Substitutions in a minibinder against an antitoxin domain protein

The target is the antitoxin Xre/MbcA/ParS-like toxin-binding domain-containing protein from Pseudomonadota.

Target sequence: MQKLYDRLGLPKAHYRMHQAVLAGLPVTLAADLAHELGLPRTQVARWVGTSFRHAVMSVRAGEVFCRLVETLDVLLVLHEGDLDGALRWLTSPVLTLASDRPIDLLATEPGRRAVLQVIHALDHGLPV

Starting binder sequence: MSEEQRRLEREIQELIRRIARELEEGREPSSEALEEAARKIEEYLSKYDPETLNRIKERYRERNPNIPVSSYRFLKRLLLEYGF

The predicted pose of the binder on its target:
């Protein structure tokens, strides 16, 4: 399965992605992501904290966008390509995250680390 | 809800909270802890919501036709649906 990251055409080098975020990611990337997820574009814009009235995302919104794409790629591996299952998990309260929704934790980098820690524990705690 | 059902639900919640405490402390939960939680969820569903368990099994078989339902991949599925 090709990663969402690659399908969206994002730079592979982390320092290049950092530069792109500082320059302002095009808001059309949020629309492209919504298309890949089968979701309304306004829903993805709300998750990221941006609006299609603007040409580019703020730095803060661009950071959330990156966390979202990277987390979804990890979730799709864990969910064996089940996009609906991955999206349900992302948007539902999770007991191992104090009943927070993982999508809300992506607002910060420590929140993303907590989400990935839970995913990693499940992915590596039980063999195939 | 019966007393037995409430007991099983509390046991599942306690297992998940123990796992959550290990994660909060930066530790990896053991395979044994994860397996215990998943098998307890399976027991709970078999007794109190077998339709849901069957639906999860059917989705699992559909995606994994050559892998047994009792594999660790199925246990991951149970945890994702009901605990994690």
């Amino acid at each position: 399965m090709q990663k969402l990251y690659d399908r969206l055409g994002l730079p592979k080098a982390h320092y290049r992605m950092h530069q792109a975020v500082l320059a302002g990611l095009p808001v059309t990337l949020a629309a492209d992501l919504a298309h890949e997820l089968g979701l309304p574009r306004t829903q993805v814009a709300r998750w990221v904290g941006t609006s299609f009235r603007h040409a580019v995302m703020s730095v803060r919104a661009g950071e959330v966008f990156c966390r979202l794409v990277e987390t979804l790629d990890v979730l799709l591996v864990l969910h064996e390509g089940d996009l609906d299952g991955a999206l349900r998990w992302l948007t539902s309260p999770v007991l191992t995250l104090a009943s927070d929704r993982p999508i809300d934790l992506l607002a910060t980098e420590p929140g993303r680390r907590a989400v990935l820690q839970v995913i990693h524990a499940l992915d590596h705690g039980l063999p195939v | 809800m019966s007393e037995e059902q409430r007991r099983l639900e509390r046991e599942i919640q306690e297992l998940i909270r123990r796992i959550a405490r290990e994660l909060e402390e930066g530790r990896e939960p053991s395979s044994e802890a994860l397996e215990e939680a998943a098998r307890k969820i399976e027991e709970y569903l078999s007794k109190y919501d077998p339709e849901t368990l069957n639906r999860i099994k059917e989705r699992y078989r559909e995606r994994n036709p050559n892998i047994p339902v009792s594999s660790y991949r199925f246990l991951k599925r149970l945890l994702l649906e009901y605990g994690f």

All structures and outcomes here are computed predictions, untested by experiment.

Design 1. What does L34I+Y72I+F84S do to the starting binder?

Prediction: It is expected to weaken binding greatly, and is dropped. Originally, binder L34 and Y72 lie against the target loop around L126, while binder F84 meets target T96, V118 and L122. The variant cannot be placed reliably, so its contacts are unknown. Losing both aromatic rings plausibly removes too much nonpolar surface.

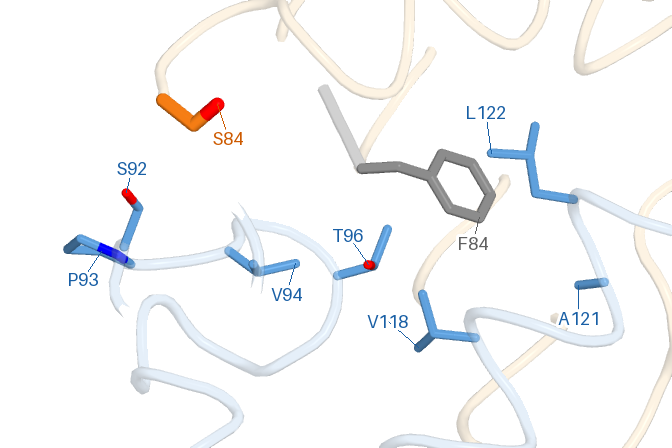
F84S, laid onto the starting pose near target T96, V118 and L122, with the old side chain gray, the new one orange and target residues blue. Each close-up shows one of several predicted models, with close polar atoms joined by dashes; only those that persist from model to model count as bonds in the text.

Design 2. How does the starting binder respond to I16N+E28I+L34M?

Prediction: It is predicted to bind far worse, so the start is retained. Binder N16 adds a hydrogen bond to the target T96 backbone, I28 meets target H120, and M34 extends to target A121 and L122. However, hydrogen bonds to target Q117 and G125 disappear. These losses, or placing polar asparagine against target L95, may outweigh the gains.

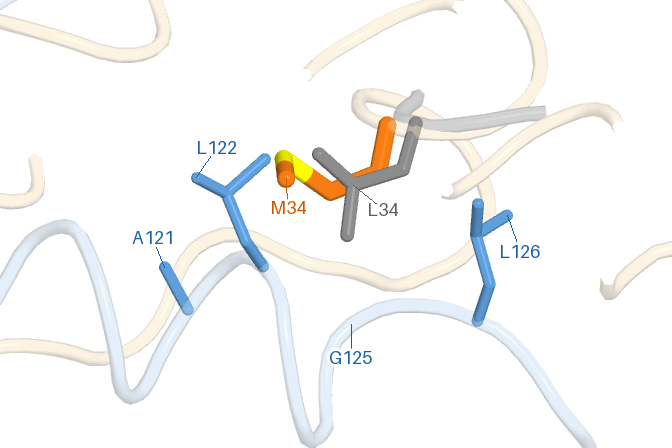
L34M beside target A121, L122, G125 and L126.

Design 3. What about Y72P alone?

Prediction: The predicted effect is positive, and this becomes the best design so far. The tyrosine, in binder helix 4, rested on target L126 and P127, whereas proline only grazes P127. Hydrogen bonds to target G125 and E80 are also lost, so the contacts do not explain the gain. Proline's rigid backbone may suit this end of the helix.

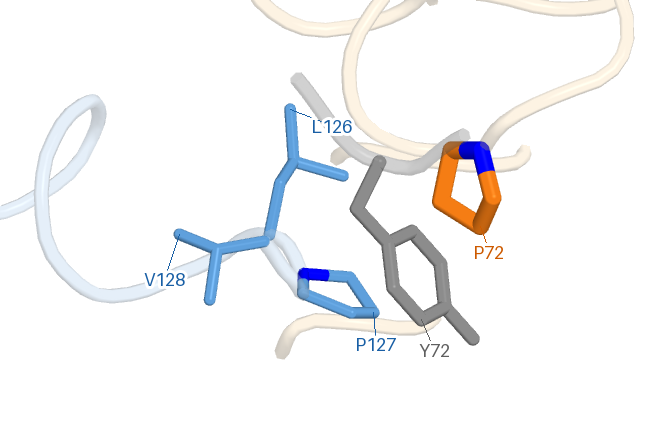
Y72P beside target L126, P127 and V128.

Design 4. With P72 in place, what follows from L23M+R63G+L80V+E81Q?

Prediction: Modelled binding weakens, and the set is discarded. Binder M23 and V80 reach additional target residues, but G63 gives up the contact with target D82, and Q81 loses the salt bridge to target R88. Losing these links to charged residues may be the cost, and glycine may also loosen binder helix 3.

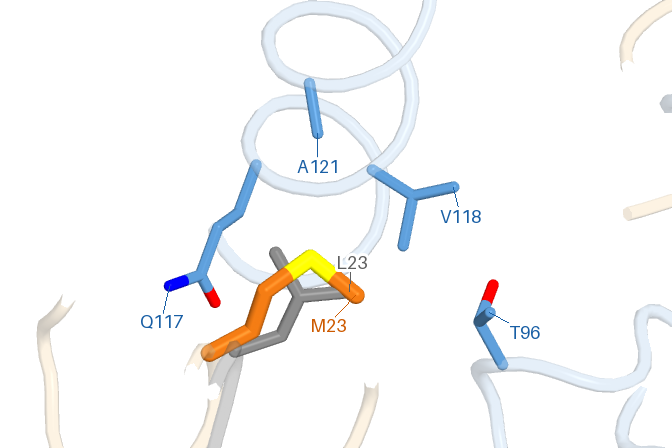
L23M near target T96, Q117, V118 and A121.

Design 5. How does A20L+L23I+E35I+L80H fare?

Prediction: The predicted effect is strongly negative, and nothing is kept. Binder A20 sat against target T96, L23 against target Q117, and L80 against target L78 and H79. No dependable arrangement emerges for the variant. Crowding at position 20 or a polar ring at 80 could be responsible, but neither is isolated.

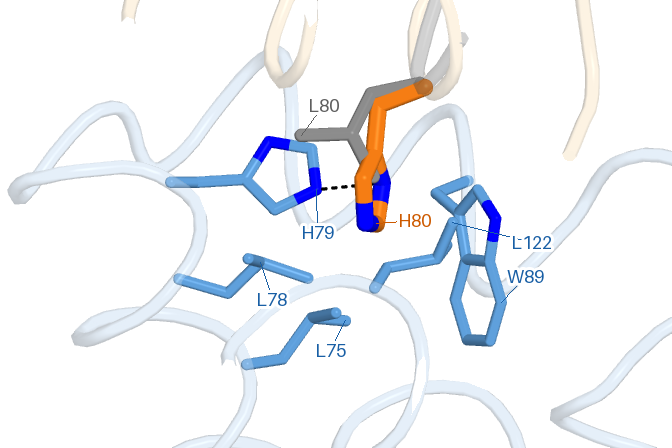
L80H with target L78, H79, W89 and L122.

Design 6. What is the effect of I16V+L34N+K76V+G83W?

Prediction: This design is predicted to bind far worse and is set aside. Binder I16 and L34 had supplied nonpolar contact with target L95 and L126, and K76 a salt bridge to target D123. The new complex is too uncertain to inspect, although valine cannot form that bridge and asparagine is a poor partner for leucine.

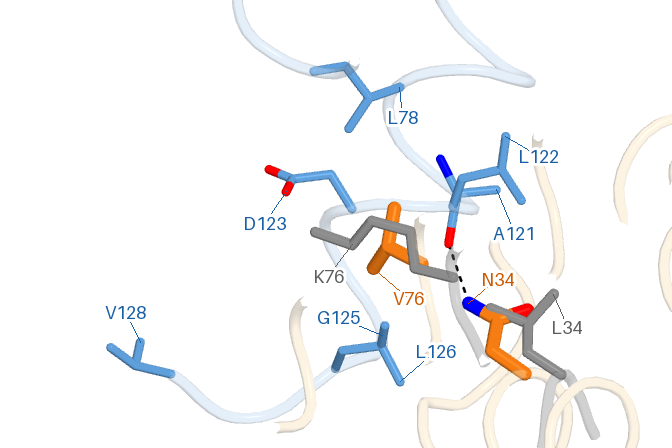
K76V+L34N with target L78, D123, G125 and L126.

Design 7. Does E28T+R73F+R77L+G83M help or hurt?

Prediction: It is predicted to weaken binding sharply and is not adopted. Binder M83 reaches target R88, W89 and S92 while keeping its backbone hydrogen bond to target L95. But binder T28 loses the hydrogen bond to target H120, and F73 touches target E80 without the former salt bridge. Removing arginines beside the acidic target E80 and D82 is a plausible cost.

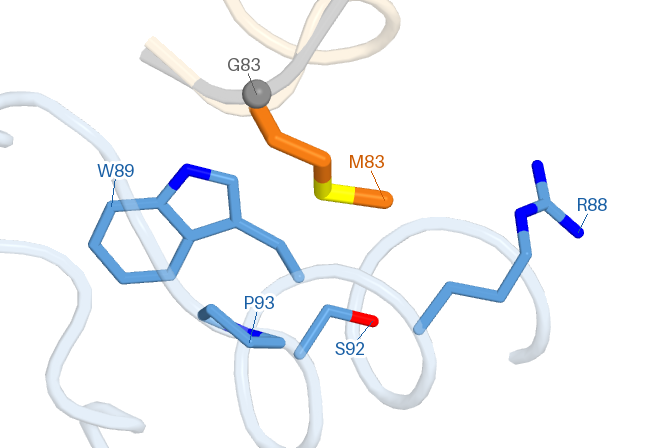
G83M near target R88, W89 and S92.

Design 8. What happens with Q13M+E28M+V69Y+L80I?

Prediction: Binding is predicted to strengthen, and all these substitutions carry forward. In a binder loop, M28 trades a hydrogen bond to target H120 for packing across H120, A121 and H124, a surface that may suit flexible methionine. Binder I80 keeps target L78 and exchanges H79 for L122. Binder M13 and Y69 make no lasting contact. No single substitution can take the credit.

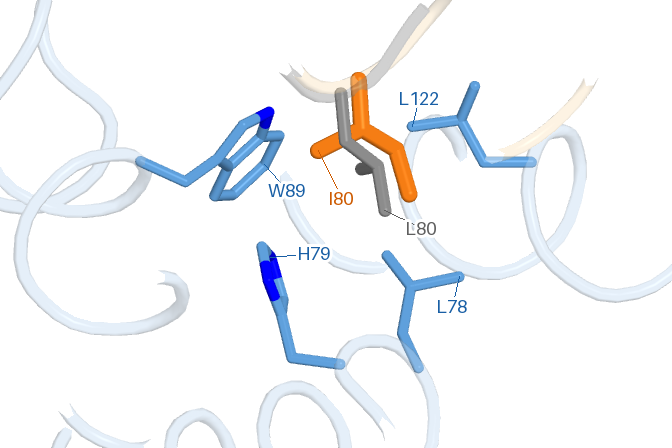
L80I among target L78, H79, W89 and L122.

Design 9. How does L23Y+R59E+K76I compare with design 8?

Prediction: Predicted binding is about the same, so design 8 stays. Binder Y23 leaves target Q117 for T96, V118 and A121. Binder E59 removes a positive charge near target R88, while I76 gives up the salt bridge to target D123 and lies against L122 and L126. Gains and losses may cancel.

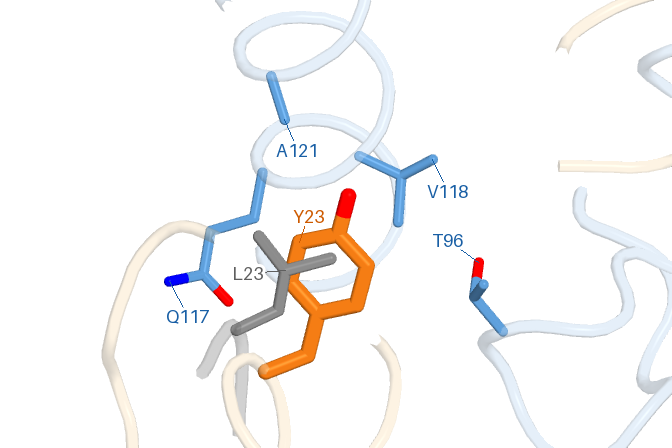
L23Y near target T96, Q117, V118 and A121.

Design 10. And L23V+R63L+I80V+F84I?

Prediction: The predicted effect is roughly neutral, and design 8 again stays. Binder L63 still touches target D82 but loses its salt bridge, which binder R59 now supplies. Binder V23, V80 and I84 meet target V118, L78 and L122, respectively, suggesting that these sites accept several nonpolar shapes.

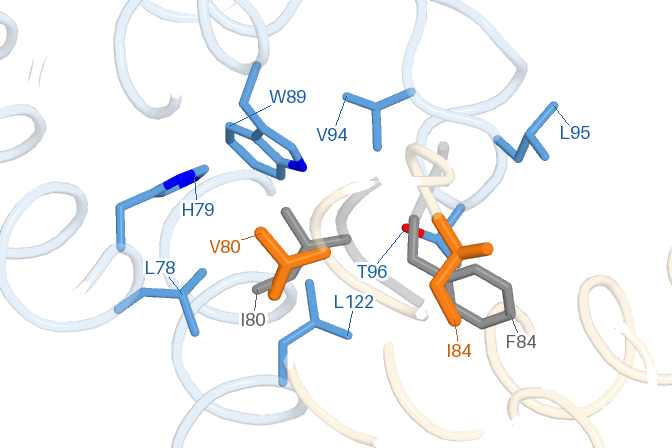
F84I+I80V near target L78, H79, T96 and L122.

Design 11. What comes of E35I+R63I+K76R?

Prediction: The variant is predicted to bind better and becomes the best design so far. In binder helix 2, I35 settles against target L126, which glutamate hardly reached. Binder R76 forms salt bridges with both target E80 and D123, where lysine paired only with D123. Binder I63 lies along target E80 and D82, with binder R59 taking over the D82 bridge. Added nonpolar contact and arginine's broader charged group may both contribute.

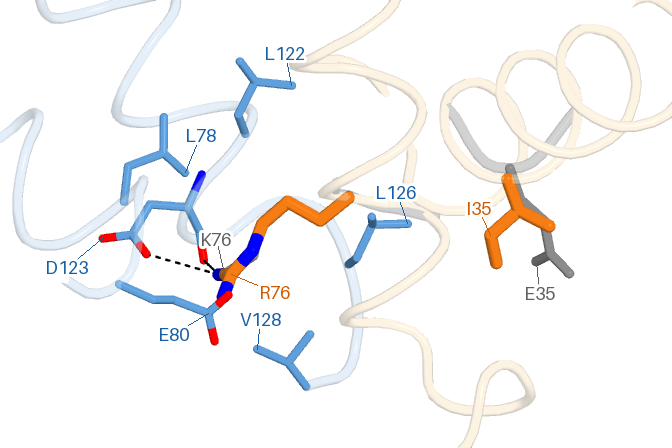
K76R+E35I near target L78, E80, D123 and L126.

Design 12. What does I12V+R17E+E62R change?

Prediction: Computed binding is essentially unchanged, and the set is not kept. These positions in binder helices 1 and 3 have no stable contact with the target before or after, which may be why even charge reversals matter little.

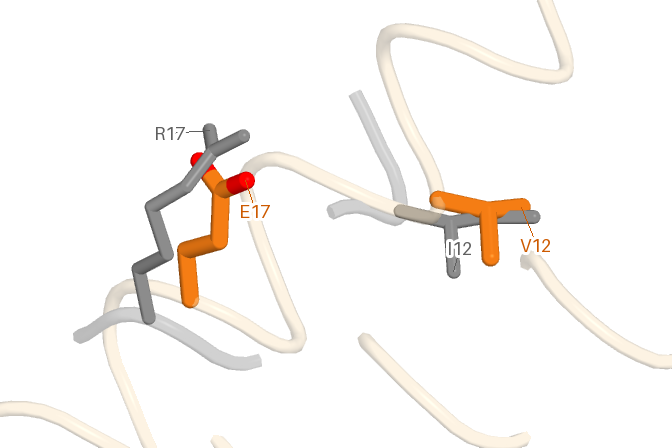
I12V+R17E, with no target residue close enough to draw.

Design 13. How does R27E+I63V+R77D+L79Q turn out?

Prediction: Expected binding falls steeply, so design 11 stands. Binder R77 had formed salt bridges with target E80 and D82, and binder L79 had covered target L122. The variant has no trustworthy placement, but aspartate would probably repel those acids, and glutamine would match the leucine poorly.

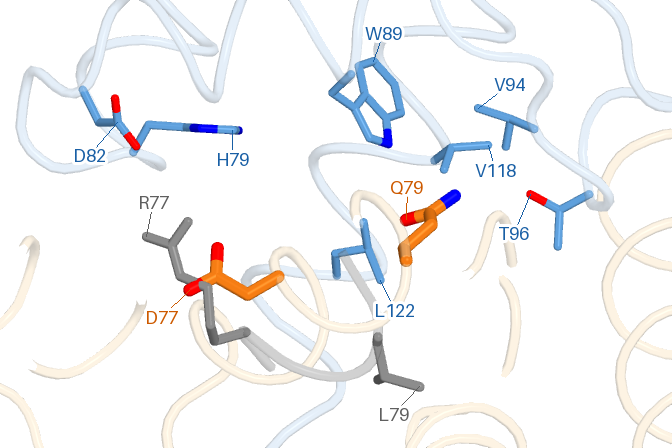
L79Q+R77D with target H79, D82, V118 and L122.

Design 14. Where does E9Y+E22A+E62R lead?

Prediction: It is predicted to bind about as well as design 11, which is retained. None of these binder positions engages the target steadily in either form. The salt bridge from binder R59 to target D82 disappears, suggesting that it is dispensable here.

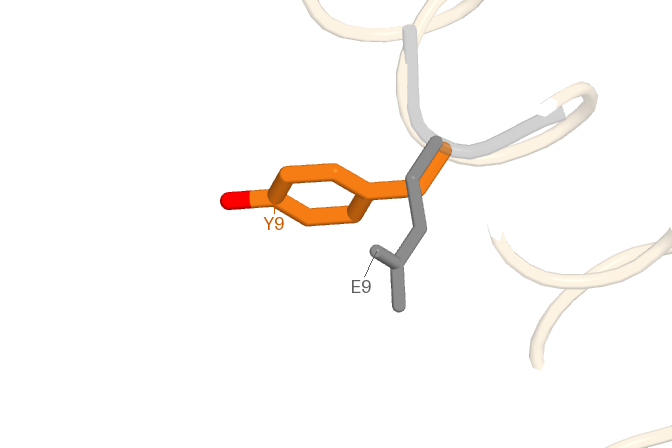
E9Y, with no target residue within drawing range.

Design 15. What results from Q5E+L15A+I80L+F84V?

Prediction: The set is predicted to strengthen binding and gives the best design so far. Binder L80 regains target H79 alongside L78. Binder V84 gives up the ring's contacts with target T96 and L122, and its backbone hydrogen bond moves from target W89 to T96. Binder E5 and A15 stay off the interface, but M13 now reaches target L95. A subtle reseating may explain the gain, though its source is not isolated.

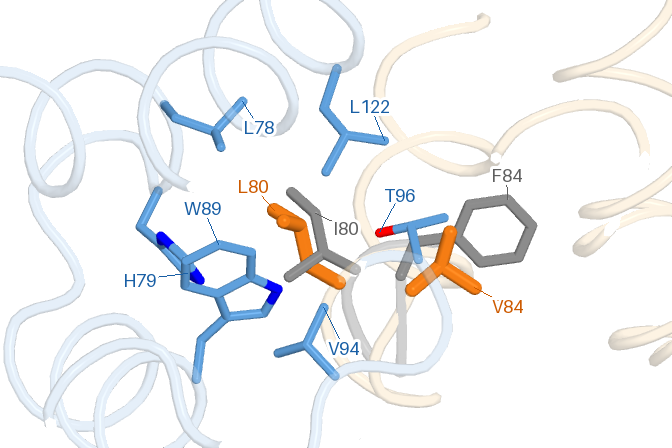
F84V+I80L near target L78, H79, W89 and T96.

Design 16. How does I16A+L34M+R59A+G83L affect design 15?

Prediction: The predicted effect is negative, and the set is dropped. Binder A16 still touches target L95 with a smaller side chain, and M34 shifts from target G125 toward L122. Binder A59 loses the bridge to target D82, while L83 adds contact with target R88, W89 and S92. A poorer fit at 16 or 34 is one possible cause.

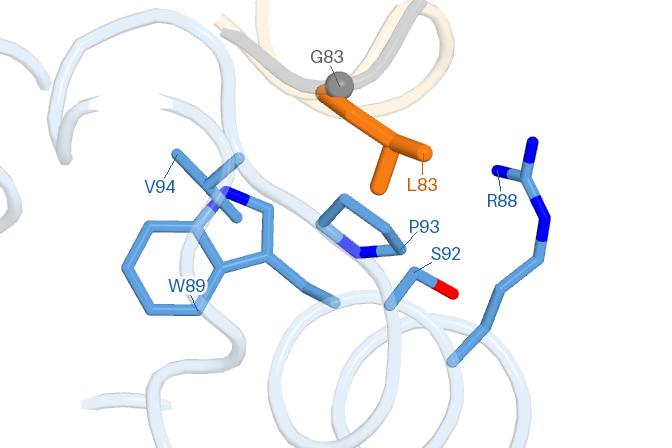
G83L beside target R88, W89 and S92.

Design 17. What does I16R do by itself?

Prediction: It is predicted to weaken binding greatly and is rejected. Arginine still touches target L95, but binder Y82 loses its contact with that leucine, and binder G83 loses its backbone hydrogen bond to it. New contacts with target T96 and G125 do not compensate. The long, charged side chain probably disrupts the nonpolar cluster around target L95.

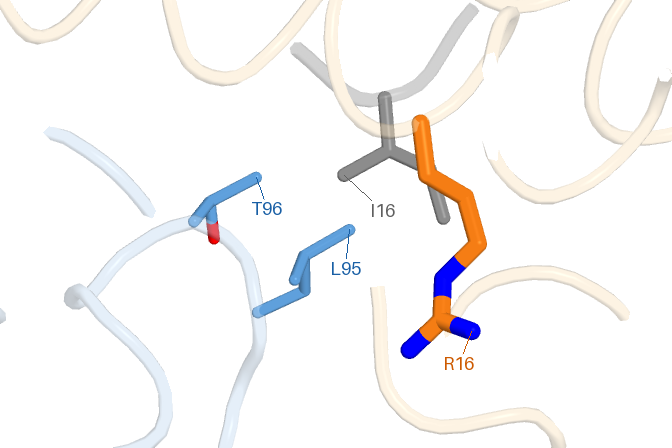
I16R beside target L95 and T96.

Design 18. What is the outcome of R59H+R76K+R77Q+Y82M?

Prediction: This variant is predicted to bind far worse, leaving design 15 in place. Binder H59 hydrogen-bonds to target D82 instead of forming a salt bridge, K76 keeps target E80 but loses D123, and Q77 lets go of the target. Binder M82 only brushes target L95. The thinning of the charge network is a likely cause.

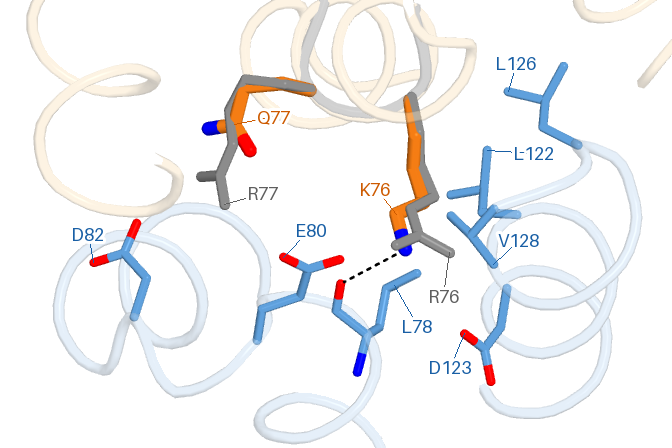
R76K+R77Q near target E80, D82 and D123.

Design 19. How does R59A+R73K+G83L compare?

Prediction: Modelled binding hardly changes, and the set is not adopted. Binder K73 preserves the salt bridge to target E80 and the contact with V128. Binder A59 again loses target D82, and L83 again meets target R88, W89 and S92. Since design 16 shares R59A+G83L, its decline probably involves I16A or L34M, unless R73K compensates here.

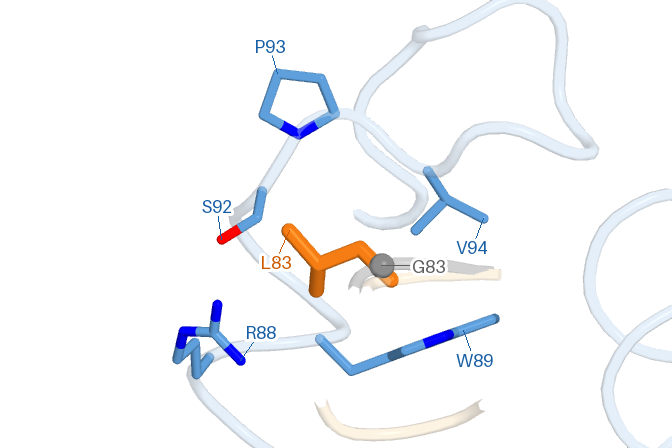
G83L near target R88, W89, S92 and P93.

The best design overall is design 15, which has a confidently modelled interface and is predicted to bind far better than the start. It carries Q5E+Q13M+L15A+E28M+E35I+R63I+V69Y+Y72P+K76R+F84V, with position 80 back at leucine.

Final binder sequence: MSEEERRLEREIMEAIRRIARELEEGRMPSSEALIEAARKIEEYLSKYDPETLNRIKERYREINPNIPYSSPRFLRRLLLEYGV

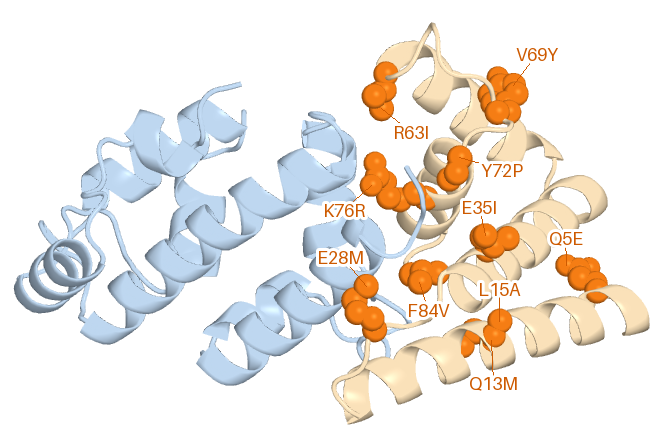
The final complex, with the target pale blue, the binder pale orange and side chains that differ from the start as orange spheres.

The predictions favor a binder that covers the target's nonpolar patches. Binder I16, with M13 and Y82, surrounds target L95. Binder M28 lies on target A121 and H124, L34 and I35 on target L126, L79 on target L122, and L80 on target L78 and H79. Proline is favored over tyrosine at 72. Positions 23 and 84 appear to accept several largely nonpolar side chains, while the binder backbone at 83 and 84 hydrogen-bonds to target L95 and T96.

They also favor positive side chains on binder helix 4, facing target E80, D82 and D123: arginine at 76 and 77, and arginine or lysine at 73. They argue against arginine at 16 and, less directly, against polar residues on the nonpolar patches, replacing binder L34, or removing the positive charge at 77. Only Y72P and I16R are tested alone, so the other preferences are inferred from combined substitutions.